# Reading a nanobody interface on a DUF4279 protein

A threonine in a short loop between helices marks this site on the target, a DUF4279 domain-containing protein from Pseudomonadota. The binder is a nanobody, numbered sequentially along its chain. All structures here, and all judgments of whether binding rises, falls or holds, are computed rather than measured.

Target: MGALERSVATLRVSGEDLRPEEITALLGASPTYSHTKGDLRVSASGNERRLKFGIWNLSATVTEPEDLNAQVDELLAQLTSDLAVWRELSERYSIDLFCGWFMANSNDGVSIAPGILLALGARGIELDLDIYSPTDD

Starting nanobody: QVQLVESGGGLVRPGGSLRLSCAASGSTISSYPMGWYRQAPGKQRELVARIIKNGYTYYADSVKGRFTISRDNAKNAVYLQMNSLKPEDTAVYYCNADKGGIDASQYWGQGTQVTVSS

The two are predicted to dock like this:
């Protein structure tokens, strides 16, 4: 069993009435991407749509090979350690860590440190895994 | 390695105003998220207001429009202007510096009492 070739990790906070500036102030860091419900998006083809909910995303540095534990450390080092703030956020919004995992082999593994699991759990952060099989090139 | 000392608390009538000050020493606070928390007897400590380096602020719903947090980096200090005070605002108010991280400590002041009473 080998290590995953690449790991992408993004902390996401979402909710219908989410105001990104409020999340930034509560968490203590600016997002890498955000939007508010009702924002207009225009596709490359010119199609328009109004966004249905607010999002606040903070992305970690991509790792090759994977190092999810380091990515979580990187993200949380920038953010509040006040678990009461995290509890309030988790009661009002959905919070997850989106993990894009790219396999190099037919079976690869990831080890998540117990302290990382506890830190995510204490903050109400759900793991959301999107696992990609190896390509044939 | 940050020490925080609050001042400016006291007794005030409903509708009155107070200005709390938080003096920091031991390290510059300009890059830390700073906040004011309060704790009434028998209740949990709650976040009242927060300010970060970029100037973004947060206020608890119970104080929006009445309280203003500010920071003076030259004086290494944070302030809470409290207007239109209500008996429900009675609490010990604590200054907080948030280092962040998984195991990072937060720094707290000793607290200053605010009492709103007729």
């Amino acid at each position: 069993m080998g290590a995953l070739e690449r790991s992408v990790a993004t902390l996401r906070v979402s909710g219908e009435d989410l105001r990104p500036e409020e999340i930034t102030a509560l968490l203590g860091a600016s997002p890498t991407y955000s939007h508010t419900k009702g924002d207009l998006r225009v596709s490359a083809s010119g199609n328009e749509r109004r966004l249905k909910f607010g999002i606040w995303n903070l992305s970690a540095t991509v790792t090759e090979p994977e190092d999810l534990n380091a990515q979580v450390d990187e993200l949380l080092a920038q953010l509040t350690s006040d678990l009461a703030v995290w509890r309030e956020l988790s009661e009002r919004y959905s919070i997850d860590l989106f993990c894009g995992w790219f396999m190099a082999n037919s079976n690869d593994g990831v080890s998540i440190a117990p302290g990382i699991l506890l830190a995510l759990g204490a903050r109400g952060i759900e793991l959301d895994l999107d696992i990609y099989s190896p390509t044939d090139d | 390695q940050v020490q925080l000392v609050e001042s400016g608390g006291g007794l005030v009538r409903p509708g009155g105003s107070l200005r709390l000050s938080c003096a920091a020493s031991g390290s510059t606070i300009s890059s830390y998220p700073m906040g004011w928390y309060r704790q009434a007897p028998g209740k949990q400590r709650e976040l009242v207001a927060r300010i970060i380096k970029n100037g973004y602020t947060y206020y608890a719903d119970s104080v929006k429009g009445r309280f203003t947090i500010s920071r003076d980096n030259a004086k290494n200090a944070v302030y809470l202007q409290m207007n239109s005070l209500k008996p429900e605002d009675t609490a010990v108010y604590y200054c907080n510096a948030d280092k962040g991280g998984i195991d990072a400590s937060q720094y707290w002041g000793q607290g200053t009492q605010v009492t709103v009473s007729s």

Mutations are always in the binder. Each variant is built on and compared with the baseline, the best design so far.

## CDR2 and the target helices

Binder Tyr58 lies against target Glu22 and Leu26 and hydrogen-bonds to Glu88. What does Y58L do?

Result: Predicted affinity falls sharply, and the model cannot place the binder reliably. Leucine is hydrophobic but probably lacks the reach and flat face of tyrosine.

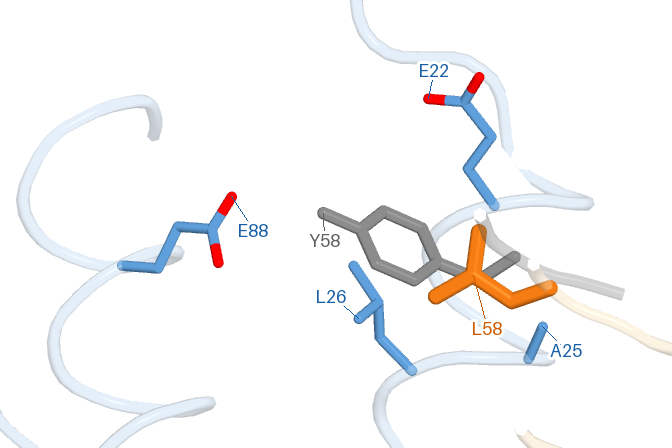
Y58L near target Glu22, Leu26 and Glu88, with the old side chain gray, the new one orange and target residues blue. Each close-up shows one of several predicted models, with close polar atoms joined by dashes; the discussion ignores those that don't recur across predictions.

Binder Ile52 rests on target Thr24, Ala25 and Gly28, while binder Thr57 grazes Ala25. How does I52T/T57A fare?

Result: It is far less likely to bind, by the model, and has no dependable pose. A smaller, more polar residue at 52 may cover this patch poorly, though either mutation could contribute.

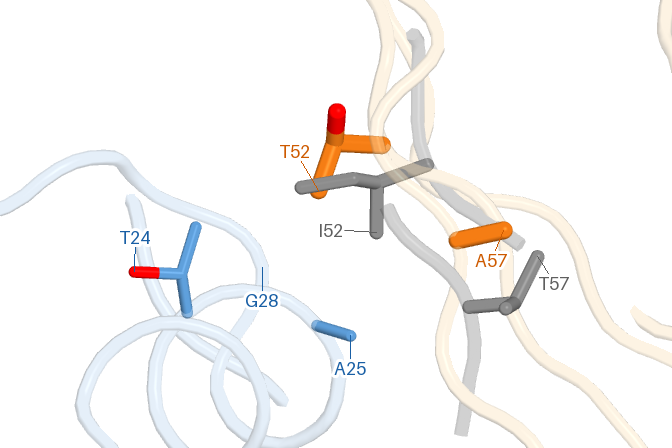
I52T/T57A near target Thr24, Ala25 and Gly28.

## CDR3 and the loop around target Thr80

Binder Asp98 hydrogen-bonds to the side chains of target Thr80 and Ser81 and to the Ser81 backbone. What follows from D98R?

Result: Predicted binding is greatly reduced, with no trustworthy pose. Arginine is long and donates hydrogen bonds, whereas this loop seems to suit a compact acceptor.

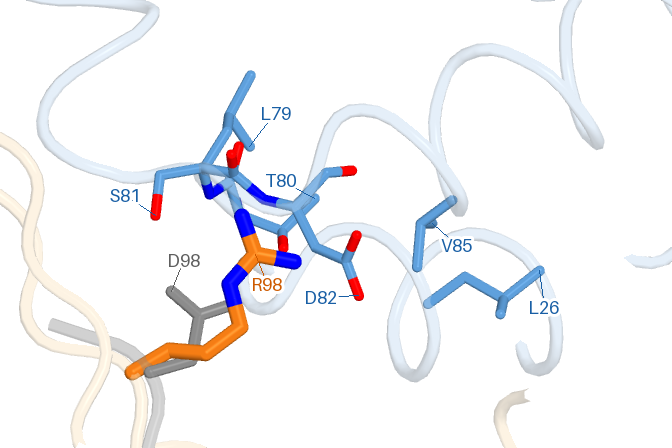
D98R, overlaid on the baseline pose, near target Thr80, Ser81 and Asp82.

Asp98 also presses against target Thr80. What about an aromatic ring there, D98F?

Result: Predicted affinity falls steeply, and the binder's placement is uncertain. Phenylalanine offers surface but cannot replace the carboxylate's hydrogen bonds, the likely cause.

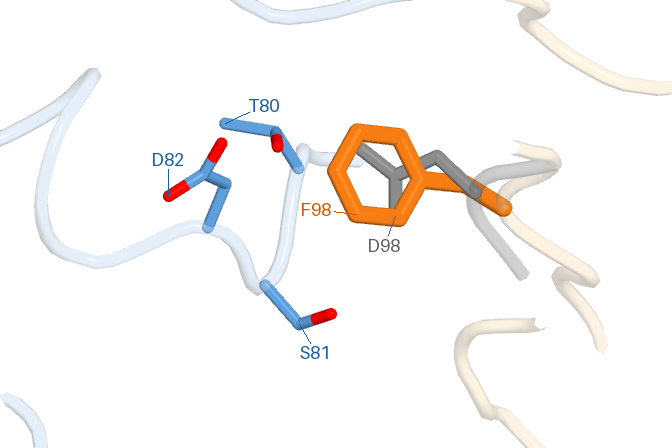
D98F, overlaid on the baseline pose, near target Thr80, Ser81 and Asp82.

Binder Gly100 skims target Leu76, Ala77 and Leu79 through Ser81, and binder Gln106 leans on target Asp82. What does G100R/Q106L do?

Result: The pair is expected to enhance affinity and becomes the baseline. Arg100 lies along target Gln78 and Leu79 and hydrogen-bonds to the Gly28 and Gln78 backbones, while Leu106 keeps the Asp82 contact. Binder Ile102 and Ser105 gain backbone hydrogen bonds to target Arg123 and Ser81, respectively. Arginine's reach is a plausible reason, but neither mutation is tested alone.

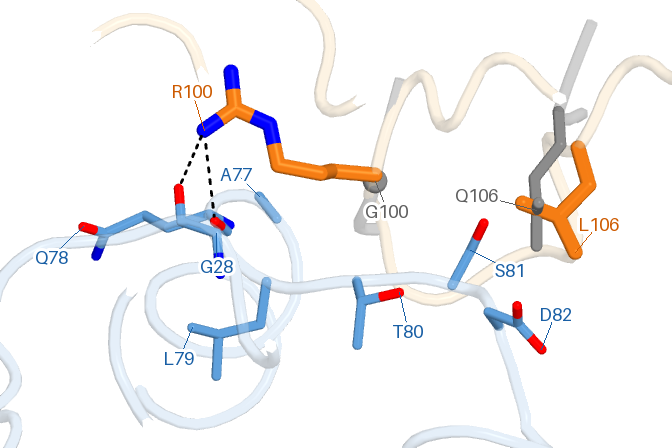
G100R/Q106L near target Gly28, Gln78, Leu79 and Asp82.

## Where CDR2 and CDR3 share the site

Binder Arg50 touches target Leu26 and hydrogen-bonds to Thr80 and the Ala25 and Leu26 backbones. Binder Asp98 holds target Thr80 and Ser81. What happens with R50K/D98K?

Result: Predicted binding is strongly reduced, and no reliable pose emerges. Losing Asp98 could suffice, given the earlier variants, so this says little about Lys50.

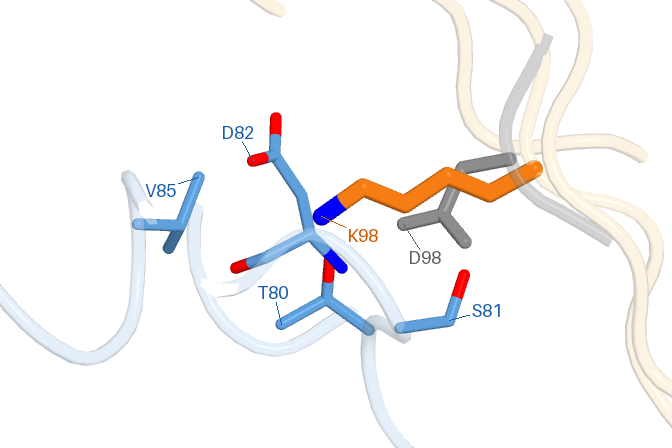
D98K, overlaid on the baseline pose, near target Thr80, Ser81 and Asp82.

Binder Ile52 covers target Thr24, Ala25 and Gly28. What does I52N do by itself?

Result: Predicted affinity falls. Asn52 only brushes those residues, suggesting that this patch of small side chains prefers a hydrophobic partner.

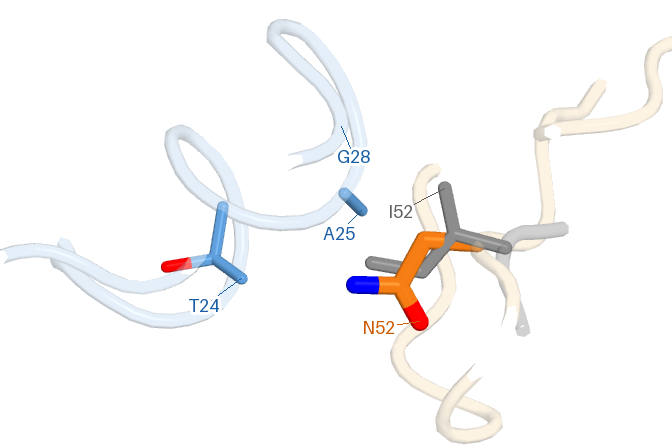
I52N near target Thr24, Ala25 and Gly28.

Binder Tyr58 contacts target Leu26 and hydrogen-bonds to Glu88, while binder Asp103 hardly meets target Ser81. How does Y58T/D103H compare?

Result: The model finds it much less likely to bind and settles on no firm pose. Threonine keeps a hydroxyl but is probably too short, although His103 may share the blame.

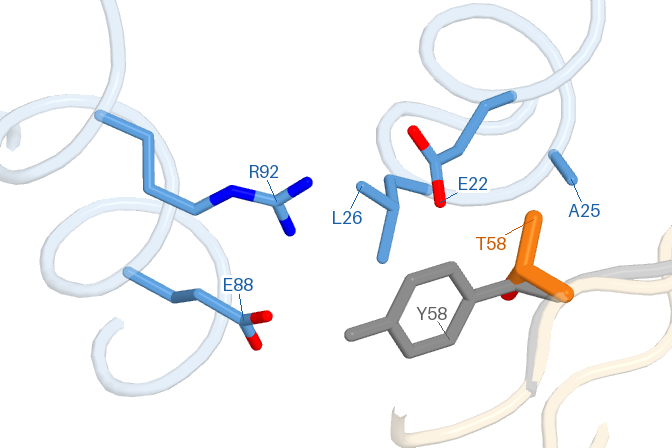
Y58T, overlaid on the baseline pose, near target Leu26 and Glu88.

## CDR1 and the rim

Binder Pro33 makes only glancing contact with target Gly28. What does P33I change?

Result: Predicted binding is greatly improved, and this variant is the new baseline. Ile33 sits against both target Gly28 and Thr80, apparently filling space between the two loops. The gain comes even though binder Arg100 loses its hydrogen bond to Gly28.

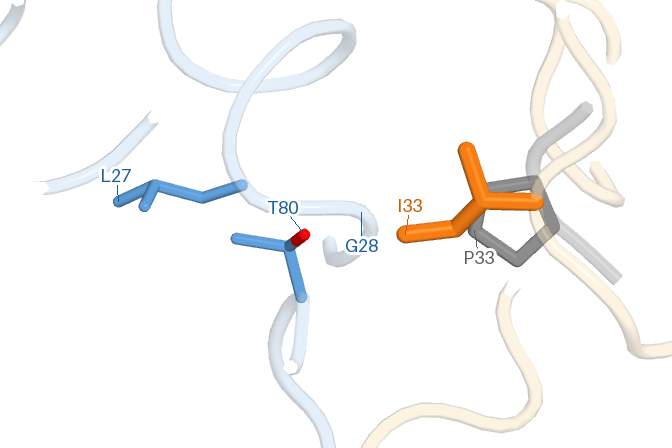
P33I near target Leu27, Gly28 and Thr80.

Binder Asn54 hydrogen-bonds to target Ser30, and binder Asp103 lies at the fringe of target Ser81. What comes of N54E/D103F?

Result: Predicted affinity rises, and both mutations are carried forward. Glu54 has no lasting target contact, and Phe103 merely skirts target Ser81 and Arg123. Elsewhere, binder Arg100 regains its bond to target Gly28, while binder Arg50 and Ile52 lose contacts with Ala25. These contacts do not clearly explain the gain.

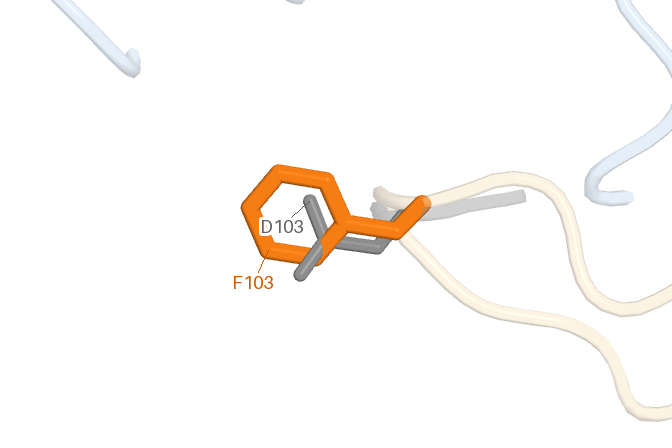
D103F, with no target residue close enough to be drawn.

## The CDR3 backbone and the CDR2 tyrosines

Binder Arg100 bonds to the target Gly28 and Gln78 backbones. The backbone of binder Gly101 bonds to target Leu76, Leu79 and Arg123. What does R100N/G101S do?

Result: It is expected to reduce affinity severely. Asn100 keeps the Gln78 bond but misses Gly28, and Ser101 retains only the Leu79 bond. Shorter reach at 100 and crowding at 101 may both matter.

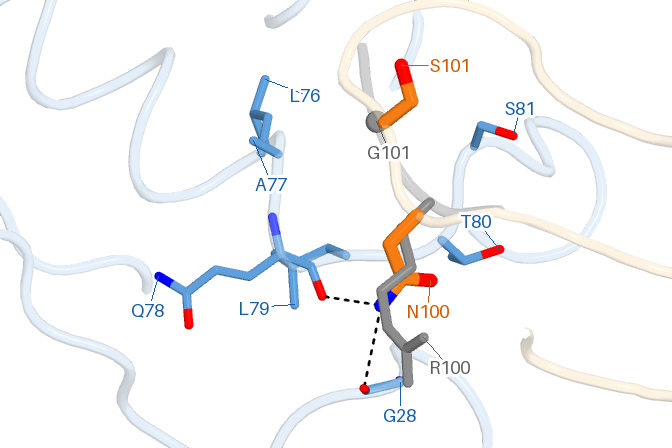
R100N/G101S near target Gly28, Leu76, Gln78 and Leu79.

Binder Tyr58 rests on target Glu22 and Leu26, and binder Asp98 bonds to target Thr80 and Ser81. How does the chemically similar pair Y58W/D98E fare?

Result: Predicted binding is reduced. Trp58 contacts target Leu26 and Glu88 but leaves Glu22. Glu98 loses the Ser81 side-chain bond, and binder Ile33 loses its hold on target Gly28 and Thr80. The larger side chains may shift a close fit, though their effects cannot be separated.

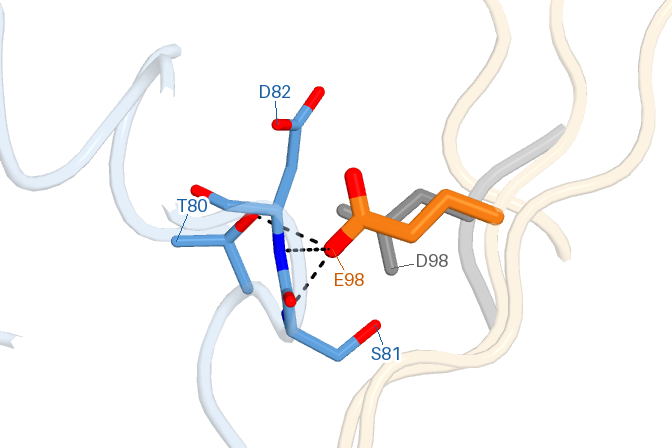
D98E near target Thr80, Ser81 and Asp82.

Binder Tyr56 spans target Glu21, Thr24 and Ala25, while Gly101 makes its backbone bonds to target Leu76, Leu79 and Arg123. What follows from Y56T/G101H?

Result: Predicted affinity drops a long way. Thr56 reaches only Ala25, and His101 loses glycine's hydrogen bonds. As with Ser101, a side chain may keep the backbone from approaching closely, but the lost ring is also a suspect.

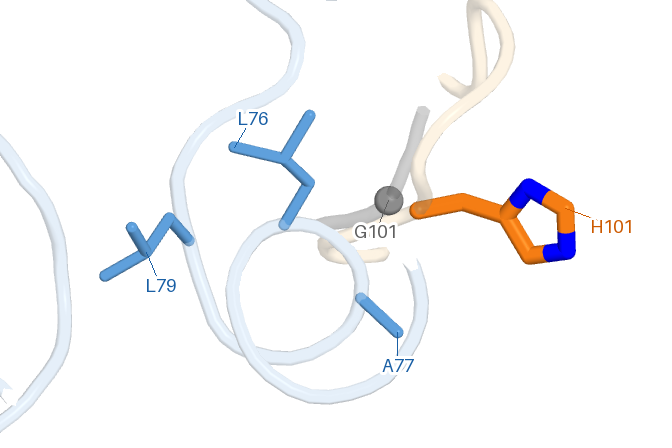
G101H near target Leu76, Ala77 and Leu79.

What if the tyrosine across target Glu21, Thr24 and Ala25 changes alone, as Y56L?

Result: The variant is less likely to bind, by the model. Leu56 contacts only Thr24, which suggests that the ring's breadth matters beyond simple hydrophobicity.

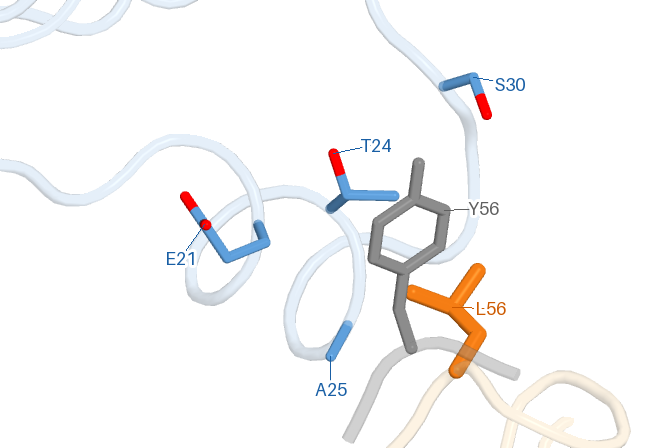
Y56L near target Glu21, Thr24 and Ala25.

Binder Tyr58 covers target Glu22 and Leu26, and binder Arg100 links the target Gly28 and Gln78 backbones. What does Y58M/R100K do?

Result: Predicted affinity falls. Met58 keeps only Leu26. Lys100 still bonds to Gly28 and lies along Gln78 and Leu79, but drops the Gln78 bond. Binder Tyr56 also loses target Glu21 and Ala25, so the flexible methionine may support its neighbor poorly.

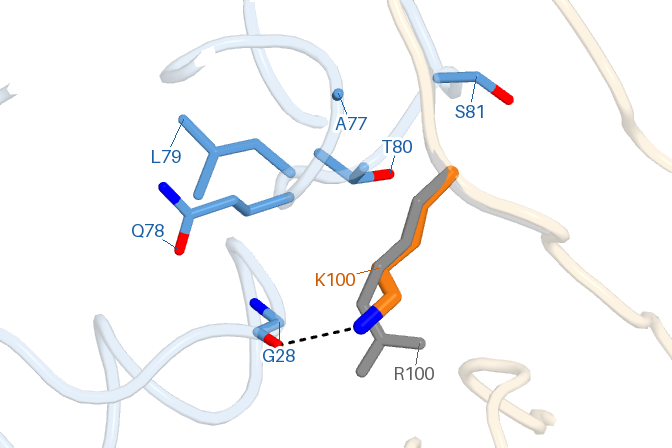
R100K near target Gly28, Gln78 and Leu79.

Arg100 makes those same backbone bonds, and binder Ala104 scarcely reaches target Ser81. How does R100K/A104E compare?

Result: Predicted binding is essentially unchanged, and the baseline stays. Lys100 again keeps the Gly28 bond without the Gln78 bond, and Glu104 remains peripheral. Lysine seems tolerable, pointing to Y58M in the previous variant, unless Glu104 hides a loss.

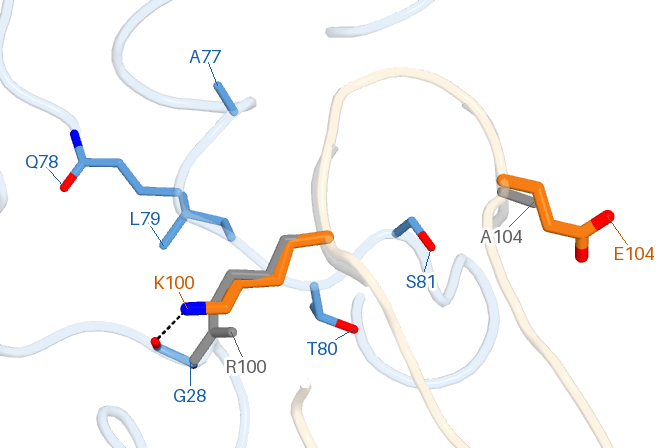
R100K/A104E near target Gly28, Gln78 and Ser81.

## The whole interface

The best design carries P33I/N54E/G100R/D103F/Q106L. Its predicted binding is greatly improved over the start, and the model is confident of its interface.

Final nanobody: QVQLVESGGGLVRPGGSLRLSCAASGSTISSYIMGWYRQAPGKQRELVARIIKEGYTYYADSVKGRFTISRDNAKNAVYLQMNSLKPEDTAVYYCNADKRGIFASLYWGQGTQVTVSS

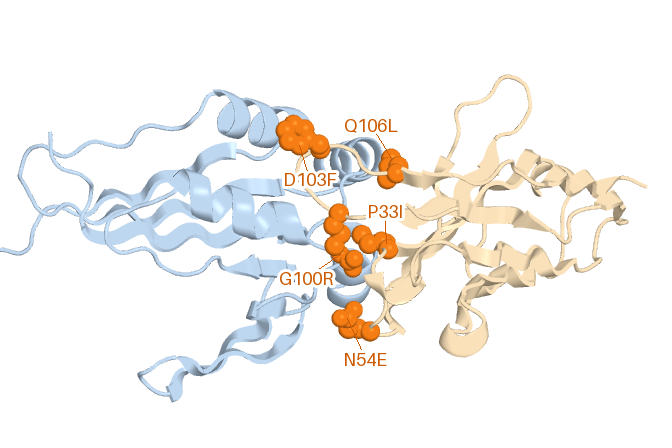
The final complex, target pale blue and binder pale orange, with side chains that differ from the start as orange spheres.

At the target loop around Thr80, the predictions favor a short carboxylate at binder position 98 and a branched hydrophobe at 33. They also favor a long, basic side chain at 100 to reach backbone carbonyls, and glycine at 101, although changes at those two positions always come paired with another mutation.

Along the target stretch from Glu21 to Gly28, they favor hydrophobic Ile52 and tyrosines at binder positions 56 and 58. Binder Arg50 bridges target Leu26 and Thr80, binder Lys64 forms a salt bridge with target Glu22, and binder Tyr37 and Ile102 meet target Asp82 and Leu76, respectively, but their individual worth is untested.

By these predictions, avoid basic or bulky residues at 98, polar residues at 52, added side chains at 101 and replacements for either CDR2 tyrosine.